Scientist: An arginine on one of the target's strands is ringed by acidic and aromatic side chains from the binder. The target is a TldD/PmbA family protein from Gluconacetobacter, possibly a single domain of it.

Target sequence: MKRNSSDLALNAARAAARRYGSEAVIFEDLAIGDRFCFAGGSSETICIKIRRKRYSLDGRVCYATATRAVLRAGG

Starting minibinder, 94 residues: MSEKIVEKFAKLMKKMIKLYEKNRSNLSDKDYHFLYEILKEIEENGIREYLLEAFESPEDVAEQRVSYLDFAKKIGLSKKEVNEFFDELKKELQ

The predicted pose of the binder on its target:
């Protein structure tokens, strides 16, 4: 497990995500069940985090890396 | 992940891109998002790392097969081509 290097990478990603606004977080930080959109993408494309590195969009299960910048929706 | 699987996935992706573009007027934002996000993950991490992360377990492979078949149906990609890739990928993980 690469805990220390993972922590540095995640913190760098969190800092980079802030370019999309003070409310922007990374995908890793979402709770399972959170609704979100990808930062820089369409705010009307609402996804749901269903587990680590996986989300659903209208029934399709998709992969996302932990460091993707996201914005919570409805939450 | 073997070079054979990487090459087969790259070929599958090229076909998906071509068929998506041919049919784009009949496709939804959901369909665009599915393809775009795969390509973005590949662009950032490379095909080999994407395959390792997106298909960590047999359960991931089975789950992703459903998503790929649904997308393939909408763009006119044959079920056979998708299933051939996912069958080979499943063997790779065993």
């Amino acid at each position: 497990m690469k805990r220390n290097s993972s922590d540095l990478a995640l913190n760098a990603a969190r800092a980079a995500a802030r370019r999309y606004g003070s409310e922007a977080v990374i995908f890793e930080d979402l709770a399972i069940g959170d609704r979100f959109c990808f930062a820089g993408g369409s705010s009307e494309t609402i996804c749901i985090k269903i587990r680590r590195k996986r989300y659903s969009l209208d029934g399709r299960v998709c992969y996302a890396t932990a460091t993707r910048a996201v914005l919570r929706a409805g939450g | 992940m073997s070079e054979k699987i990487v090459e087969k996935f790259a070929k599958l992706m090229k076909k998906m891109i071509k068929l998506y573009e041919k049919n784009r007027s009949n496709l939804s934002d959901k369909d665009y998002h599915f393809l775009y996000e795969i390509l973005k993950e590949i662009e950032e991490n490379g095909i080999r790392e994407y395959l390792l992360e997106a298909f960590e377990s047999p359960e991931d492979v089975a789950e992703q097969r459903v998503s790929y078949l649904d997308f393939a149906k909408k763009i006119g990609l044959s079920k056979k081509e998708v299933n051939e890739f996912f069958d080979e990928l499943k063997k790779e993980l065993q």

How do they meet?

Colleague: That arginine is R60. The binder's helices 2 and 4 flank it, while helix 3 lies against the target's R54 and Y63. Every structure and effect here is computed, not measured.

Scientist: Take E to D at position 41 with A to S at position 54. The binder's E41 touches target Y63, T65 and R68, while A54 rests on Y63 and makes a backbone hydrogen bond to target R54.

Colleague: The pair is predicted to diminish binding, and the mutant has no reliable placement. Shorter aspartate may fall short of its partners, or serine may suit the aromatic contact less.

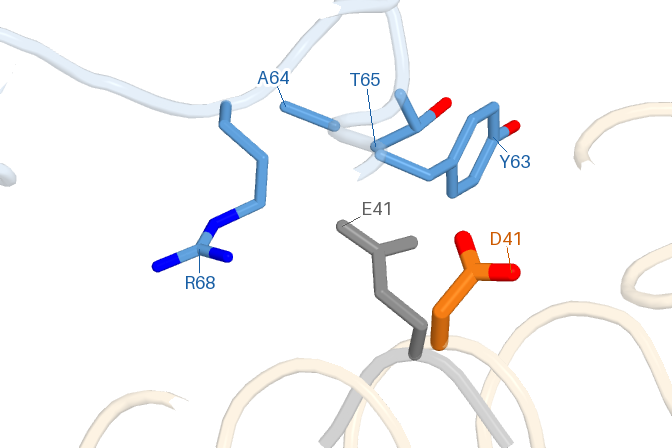
E to D at position 41, with the old side chain gray, the new one orange, and target Y63, A64, T65 and R68 blue. Each close-up shows one of several predicted models, with close polar atoms joined by dashes; some don't hold up in repeat predictions, and the text doesn't count them.

Scientist: What about H to N at position 33 with Y to R at position 50? H33 contacts target F38, T45, Y55 and L57, and Y50 leans on target Y63.

Colleague: A large predicted loss, with the docking uncertain. Arginine may be unwelcome on this positively charged surface, but the two effects can't be separated.

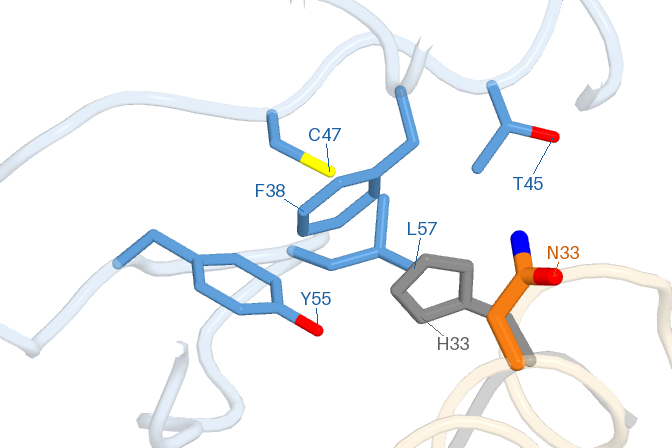
H to N at position 33, overlaid on the earlier pose, with target F38, T45, Y55 and L57.

Scientist: And F to Q at position 34 with A to D at position 54? F34 lies against target R60 and C62, and A54 against target Y63.

Colleague: The modelled interface deteriorates sharply, leaving no trustworthy contacts. Both mutations put polar groups where nonpolar ones packed, which probably makes burial costly.

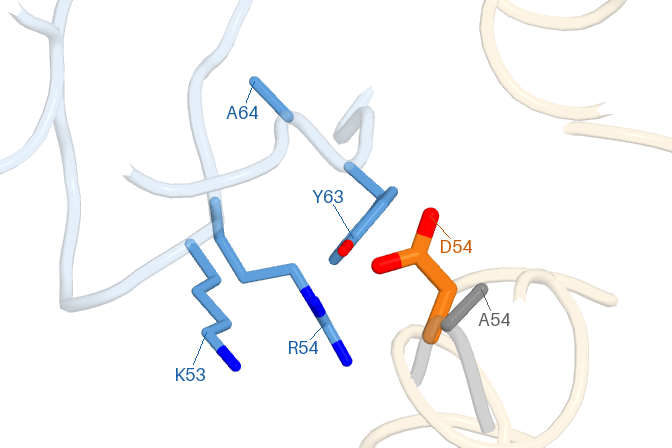
A to D at position 54, overlaid on the earlier pose, with target K53, R54 and Y63.

Scientist: Consider E to Y at position 53 and D to E at position 60. E53 forms a salt bridge with target K53, as D60 does with target R51 and R54.

Colleague: Predicted binding diminishes, and the arrangement is unclear. Tyrosine gives up a charge, while the longer glutamate may misplace one.

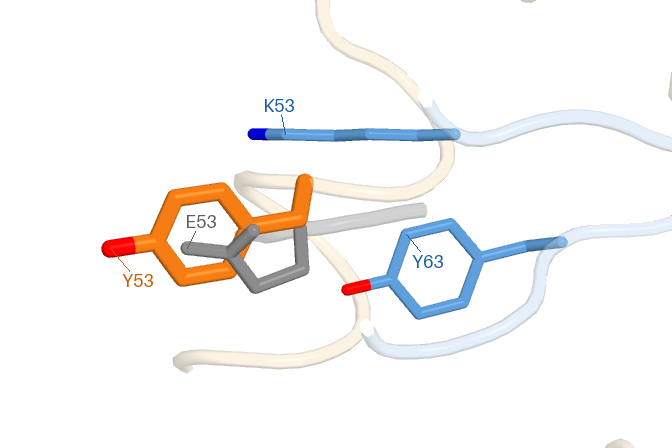
E to Y at position 53, beside target K53 and Y63.

Scientist: Suppose K to Q at position 40 accompanies A to D at position 54. K40 touches target R68, and A54 meets target R54 and Y63.

Colleague: The predicted loss is large, with no dependable pose. Both mutants carrying D54 fare badly, suggesting that a carboxylate fits poorly against Y63, though neither isolates it.

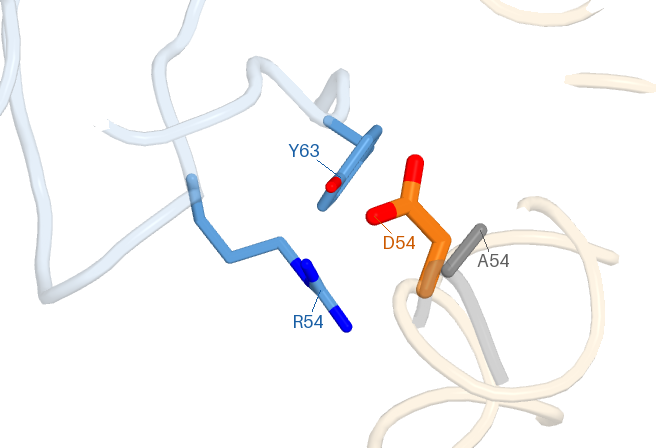
A to D at position 54, overlaid on the earlier pose, with target R54 and Y63.

Scientist: What of F to I at position 34 with Q to R at position 64? F34 covers target R60 and C62, and Q64 hydrogen-bonds to the backbone of target V61.

Colleague: They are predicted to diminish binding greatly, and the new contacts are unknown. Isoleucine may miss the ring's flat packing, and the target's arginines may repel the added one.

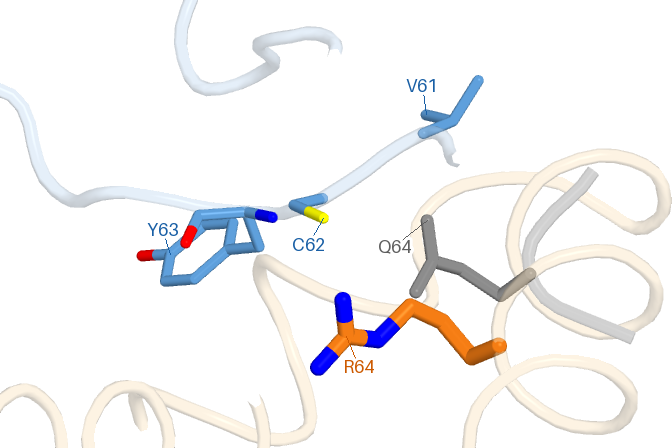
Q to R at position 64, near target V61, C62 and Y63.

Scientist: How about K to E at position 30 with F to D at position 34? K30 lies along target L57 and D58, and F34 along target R60 and C62.

Colleague: A heavy predicted loss, again without a settled pose. Target D58 may repel the glutamate, and aspartate offers little of phenylalanine's nonpolar surface.

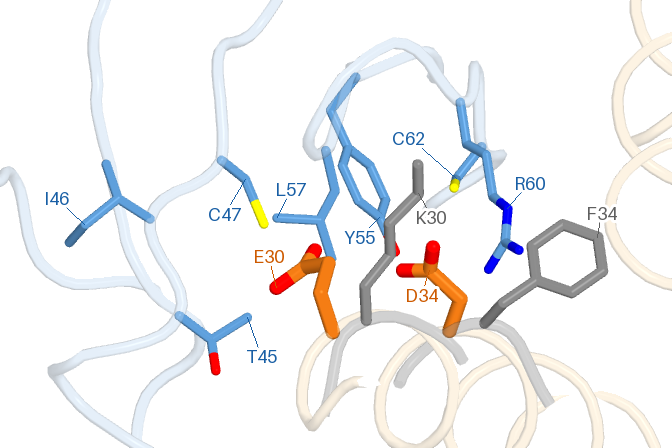
K to E at position 30 and F to D at position 34, overlaid on the earlier pose, with target L57, R60 and C62.

Scientist: Take H to W at position 33 alone. The histidine sits among target F38, T45 and L57 and hydrogen-bonds to target Y55.

Colleague: The modelled interface deteriorates badly, and the binder can't be placed with confidence. Tryptophan is probably too bulky for this spot.

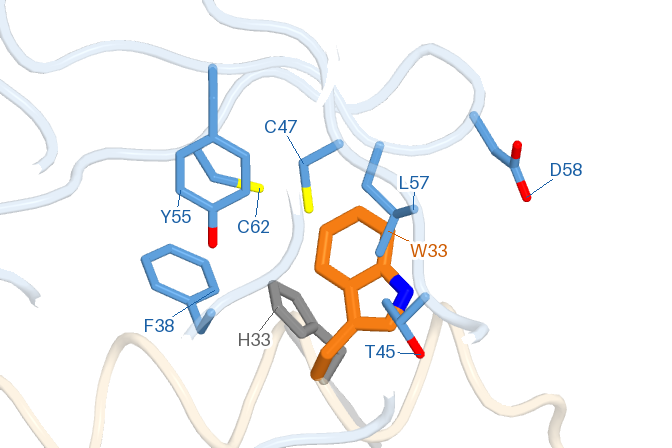
H to W at position 33, overlaid on the earlier pose, with target F38, T45, Y55 and L57.

Scientist: And E to D at position 37? E37 touches target F38 and pairs with target R68.

Colleague: Predicted binding is about level, so the start remains the working design. D37 keeps the salt bridge and adds hydrogen bonds to target Y55 and T65. The binder's H33 and E41 lose theirs to those same residues, so the changes may cancel.

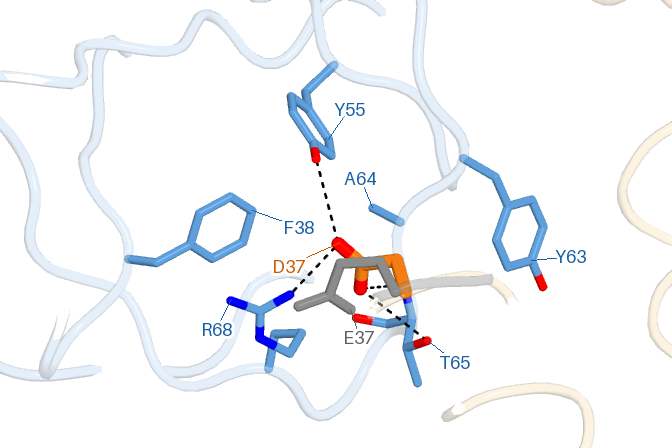
E to D at position 37, the old binder overlaid on the new pose, with target F38, Y55, T65 and R68.

Scientist: What about H to T at position 33, replacing the ring that contacts target F38, T45, Y55 and L57?

Colleague: That is predicted to boost binding greatly, and the mutant becomes the working design. T33 hydrogen-bonds to target T45 and nestles against it and L57, which the binder's F34 now reaches too. A compact, branched side chain may let helix 2 seat better, outweighing the loss of hydrogen bonds to target Y55 and, from Q64, to target V61.

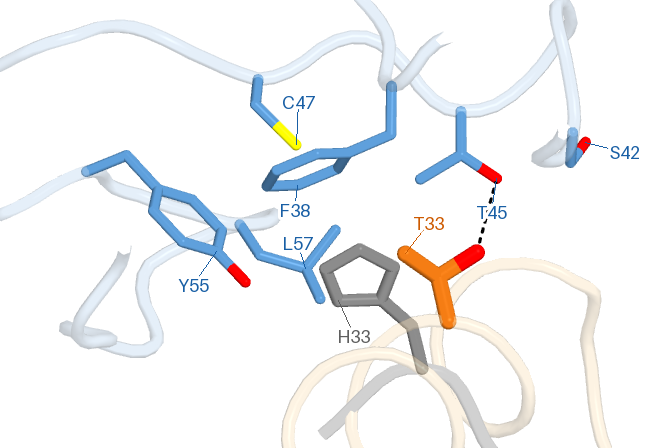
H to T at position 33, among target F38, T45, Y55 and L57.

Scientist: From there, consider D to P at position 29 and Y to K at position 36. D29 sits near the like-charged target E44, and Y36 has no consistent partner.

Colleague: A predicted loss. P29 only grazes target E44 and T45, and K36 brushes target G40 and G41. Such faint contacts don't explain it.

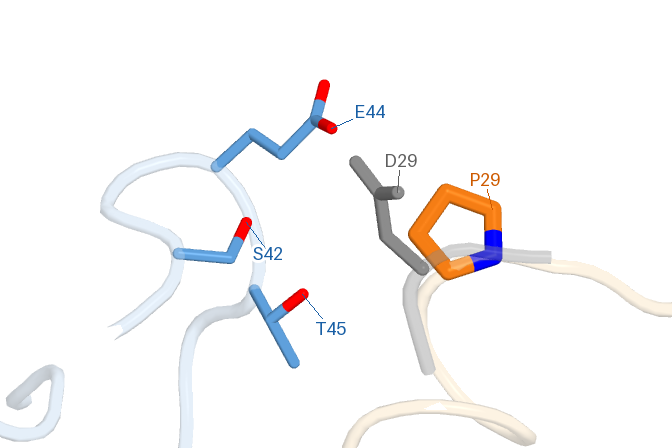
D to P at position 29, near target S42, E44 and T45.

Scientist: And K to R at position 30 with E to D at position 53? K30 now pairs with target D58. E53 pairs with target K53 and makes a backbone hydrogen bond to target R54.

Colleague: The modelled interface deteriorates. Both salt bridges survive, and D53 hydrogen-bonds to target Y63, but the bond to R54 goes, as does K40's contact with target R68. Side-chain geometry seems to matter beyond charge.

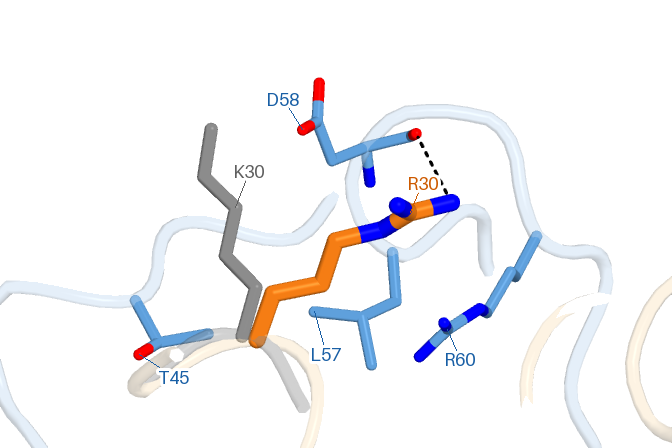
K to R at position 30, beside target L57, D58 and R60.

Scientist: What does D to P at position 29 do alone, removing that acid near target E44?

Colleague: Predicted binding is essentially unchanged, and the working design keeps D29. Proline skims target S42, E44 and T45. This points to the mutation at position 36, or the combination, for that pair's earlier loss.

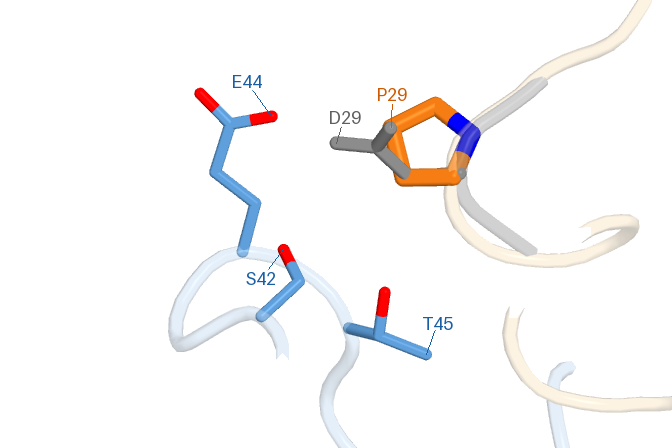
D to P at position 29, with target S42, E44 and T45.

Scientist: Take E to Y at position 44 and S to E at position 67. The binder's E44 hardly reaches target R68, while S67 touches target R60 and hydrogen-bonds to the backbone of target V61.

Colleague: A large predicted loss. Y44 lies on target T65 and R68, and E67 keeps serine's contacts. Yet despite other added contacts, the binder's F71 leaves R60, K40 leaves R68, and E53 loses its bond to target R54. Larger side chains may shift the helices.

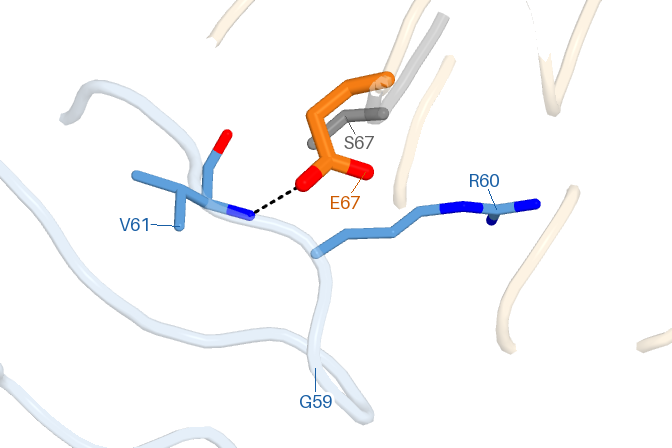
S to E at position 67, beside target G59, R60 and V61.

Scientist: How about K to P at position 30 with E to Q at position 37? K30 contacts target L57 and D58, and E37 target F38 and R68.

Colleague: A predicted gain, and both join the working design. P30 rests on D58, Q37 keeps F38 and hydrogen-bonds to R68, and the binder's Q64 regains target V61. Salt bridges are given up, so the benefit may lie in shape: proline can stiffen the first turn of a helix. Either mutation could be responsible.

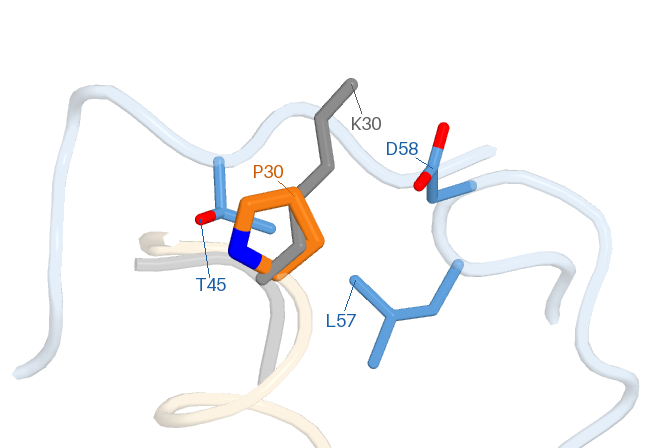
K to P at position 30, near target T45, L57 and D58.

Scientist: Then D to P at position 29 with P to K at position 30? D29 now hydrogen-bonds to target S42 and T45, and P30 touches target D58.

Colleague: Together they are predicted to diminish binding. K30 recovers its salt bridge to D58, but P29 makes only glancing contact, and Q64 lets go of target V61. Replacing D29 may cost more now that it has partners, or P30 may be missed.

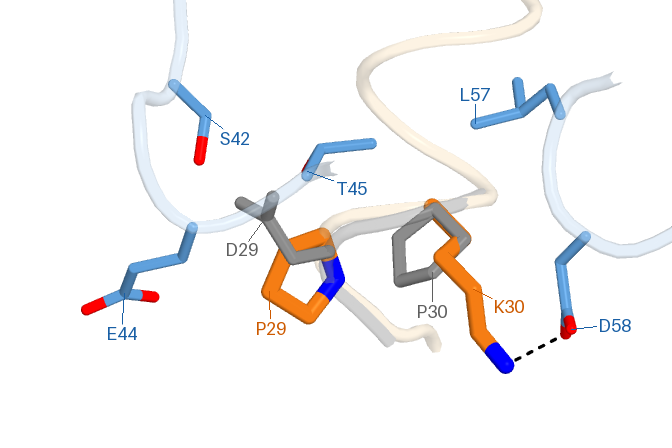
D to P at position 29 and P to K at position 30, with target S42, T45, L57 and D58.

Scientist: What of F to P at position 55 and D to P at position 60? F55, in a loop, brushes target R54, and D60 pairs with target R51 and R54.

Colleague: The modelled interface deteriorates severely, with no credible pose. Proline at position 60 removes the charge and may distort helix 4, while the other may redirect the loop.

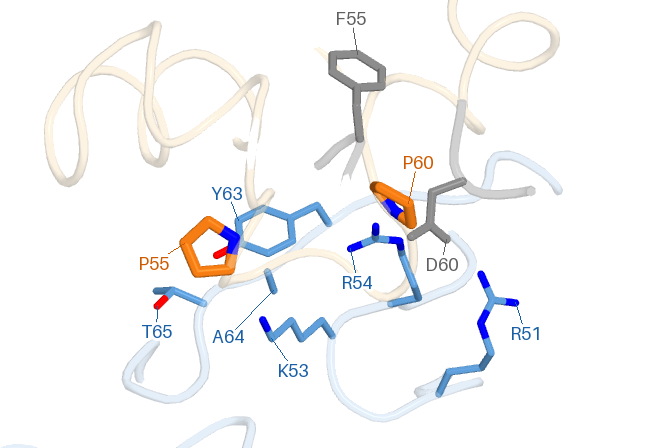
F to P at position 55 and D to P at position 60, overlaid on the earlier pose, with target R51, K53 and R54.

Scientist: Consider E to M at position 53 and A to I at position 54. Both old residues contact target R54 and Y63, and E53 also pairs with target K53.

Colleague: A predicted loss. Both replacements still lie against Y63, but M53 has neither the salt bridge nor the backbone bond to R54. Extra nonpolar bulk and new hydrogen bonds to target T65 apparently don't compensate.

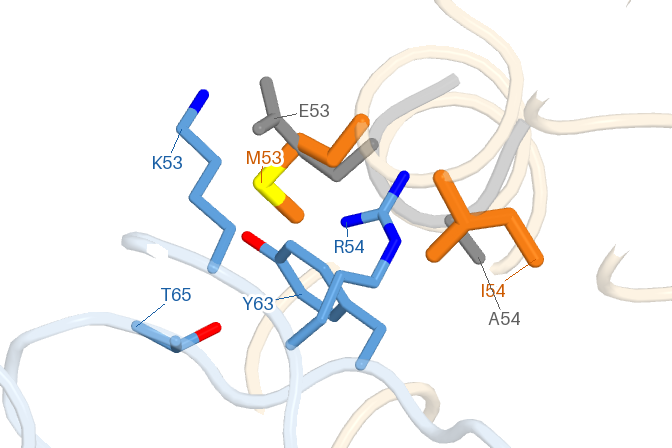
E to M at position 53 and A to I at position 54, with target K53, R54 and Y63.

Scientist: And K to L at position 40 with L to K at position 52? K40 now scarcely meets target R68, and L52 has no stable target contact.

Colleague: This is predicted to boost binding, and both are kept. L40 settles against R68, which gains a salt bridge from the binder's E44. T33 reaches target F38 but loses its hydrogen bond to target T45, and D29 loses its bond to target S42. Removing a positive charge beside R68 plausibly helps, though K52, still off the interface, may contribute.

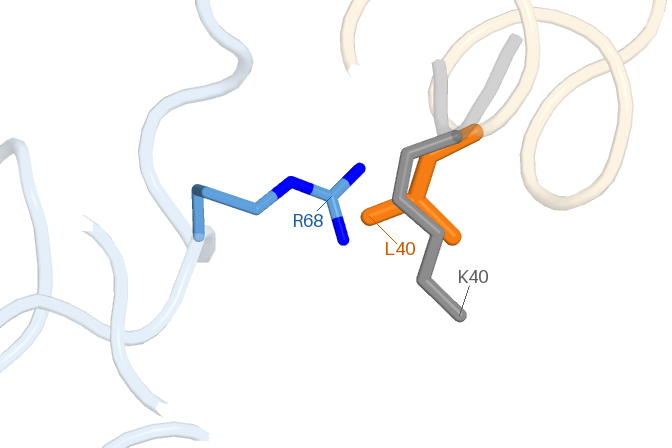
K to L at position 40, beside target R68.

Scientist: Which design is best overall?

Colleague: That one, a large predicted gain over the start. It carries P30, T33, Q37, L40 and K52.

Final sequence: MSEKIVEKFAKLMKKMIKLYEKNRSNLSDPDYTFLYQILLEIEENGIREYLKEAFESPEDVAEQRVSYLDFAKKIGLSKKEVNEFFDELKKELQ

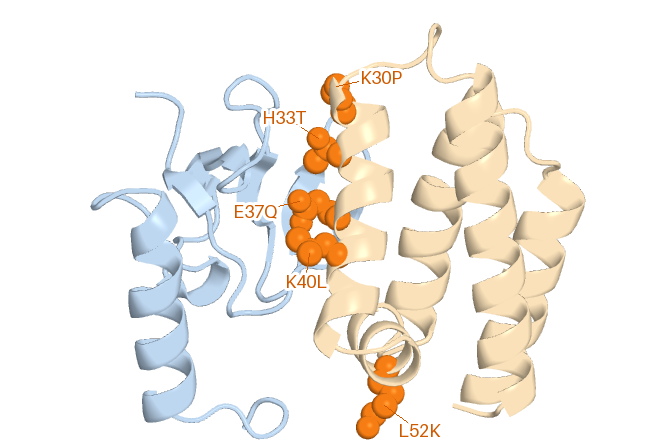
The final complex, with the target pale blue, the binder pale orange, and side chains that differ from the start as orange spheres.

Scientist: So what does this target want from a binder?

Colleague: The predictions favor acids facing its basic residues: D31 and D70 at target R60, E41 and E44 at target R68, E53 and E56 at target K53, D60 at target R54, and E63 at target R51. They also favor keeping the packing of F34 and F71 on target R60 and of Y50 and small A54 on target Y63, with polar Q64 and S67 bonding to the backbone of target V61.

Along helix 2, fit seems to count for more than extra salt bridges. The clearest preference is compact threonine at position 33. Proline at 30, glutamine at 37 and leucine at 40 are favored too, though only as members of pairs.

The predictions argue against bulk at position 33. Less certainly, since those mutations came paired, they also discourage losing the ring at 34, an acid at 54 or 67, arginine at 50 or 64, proline at 55 or 60, and replacing the binder's E53.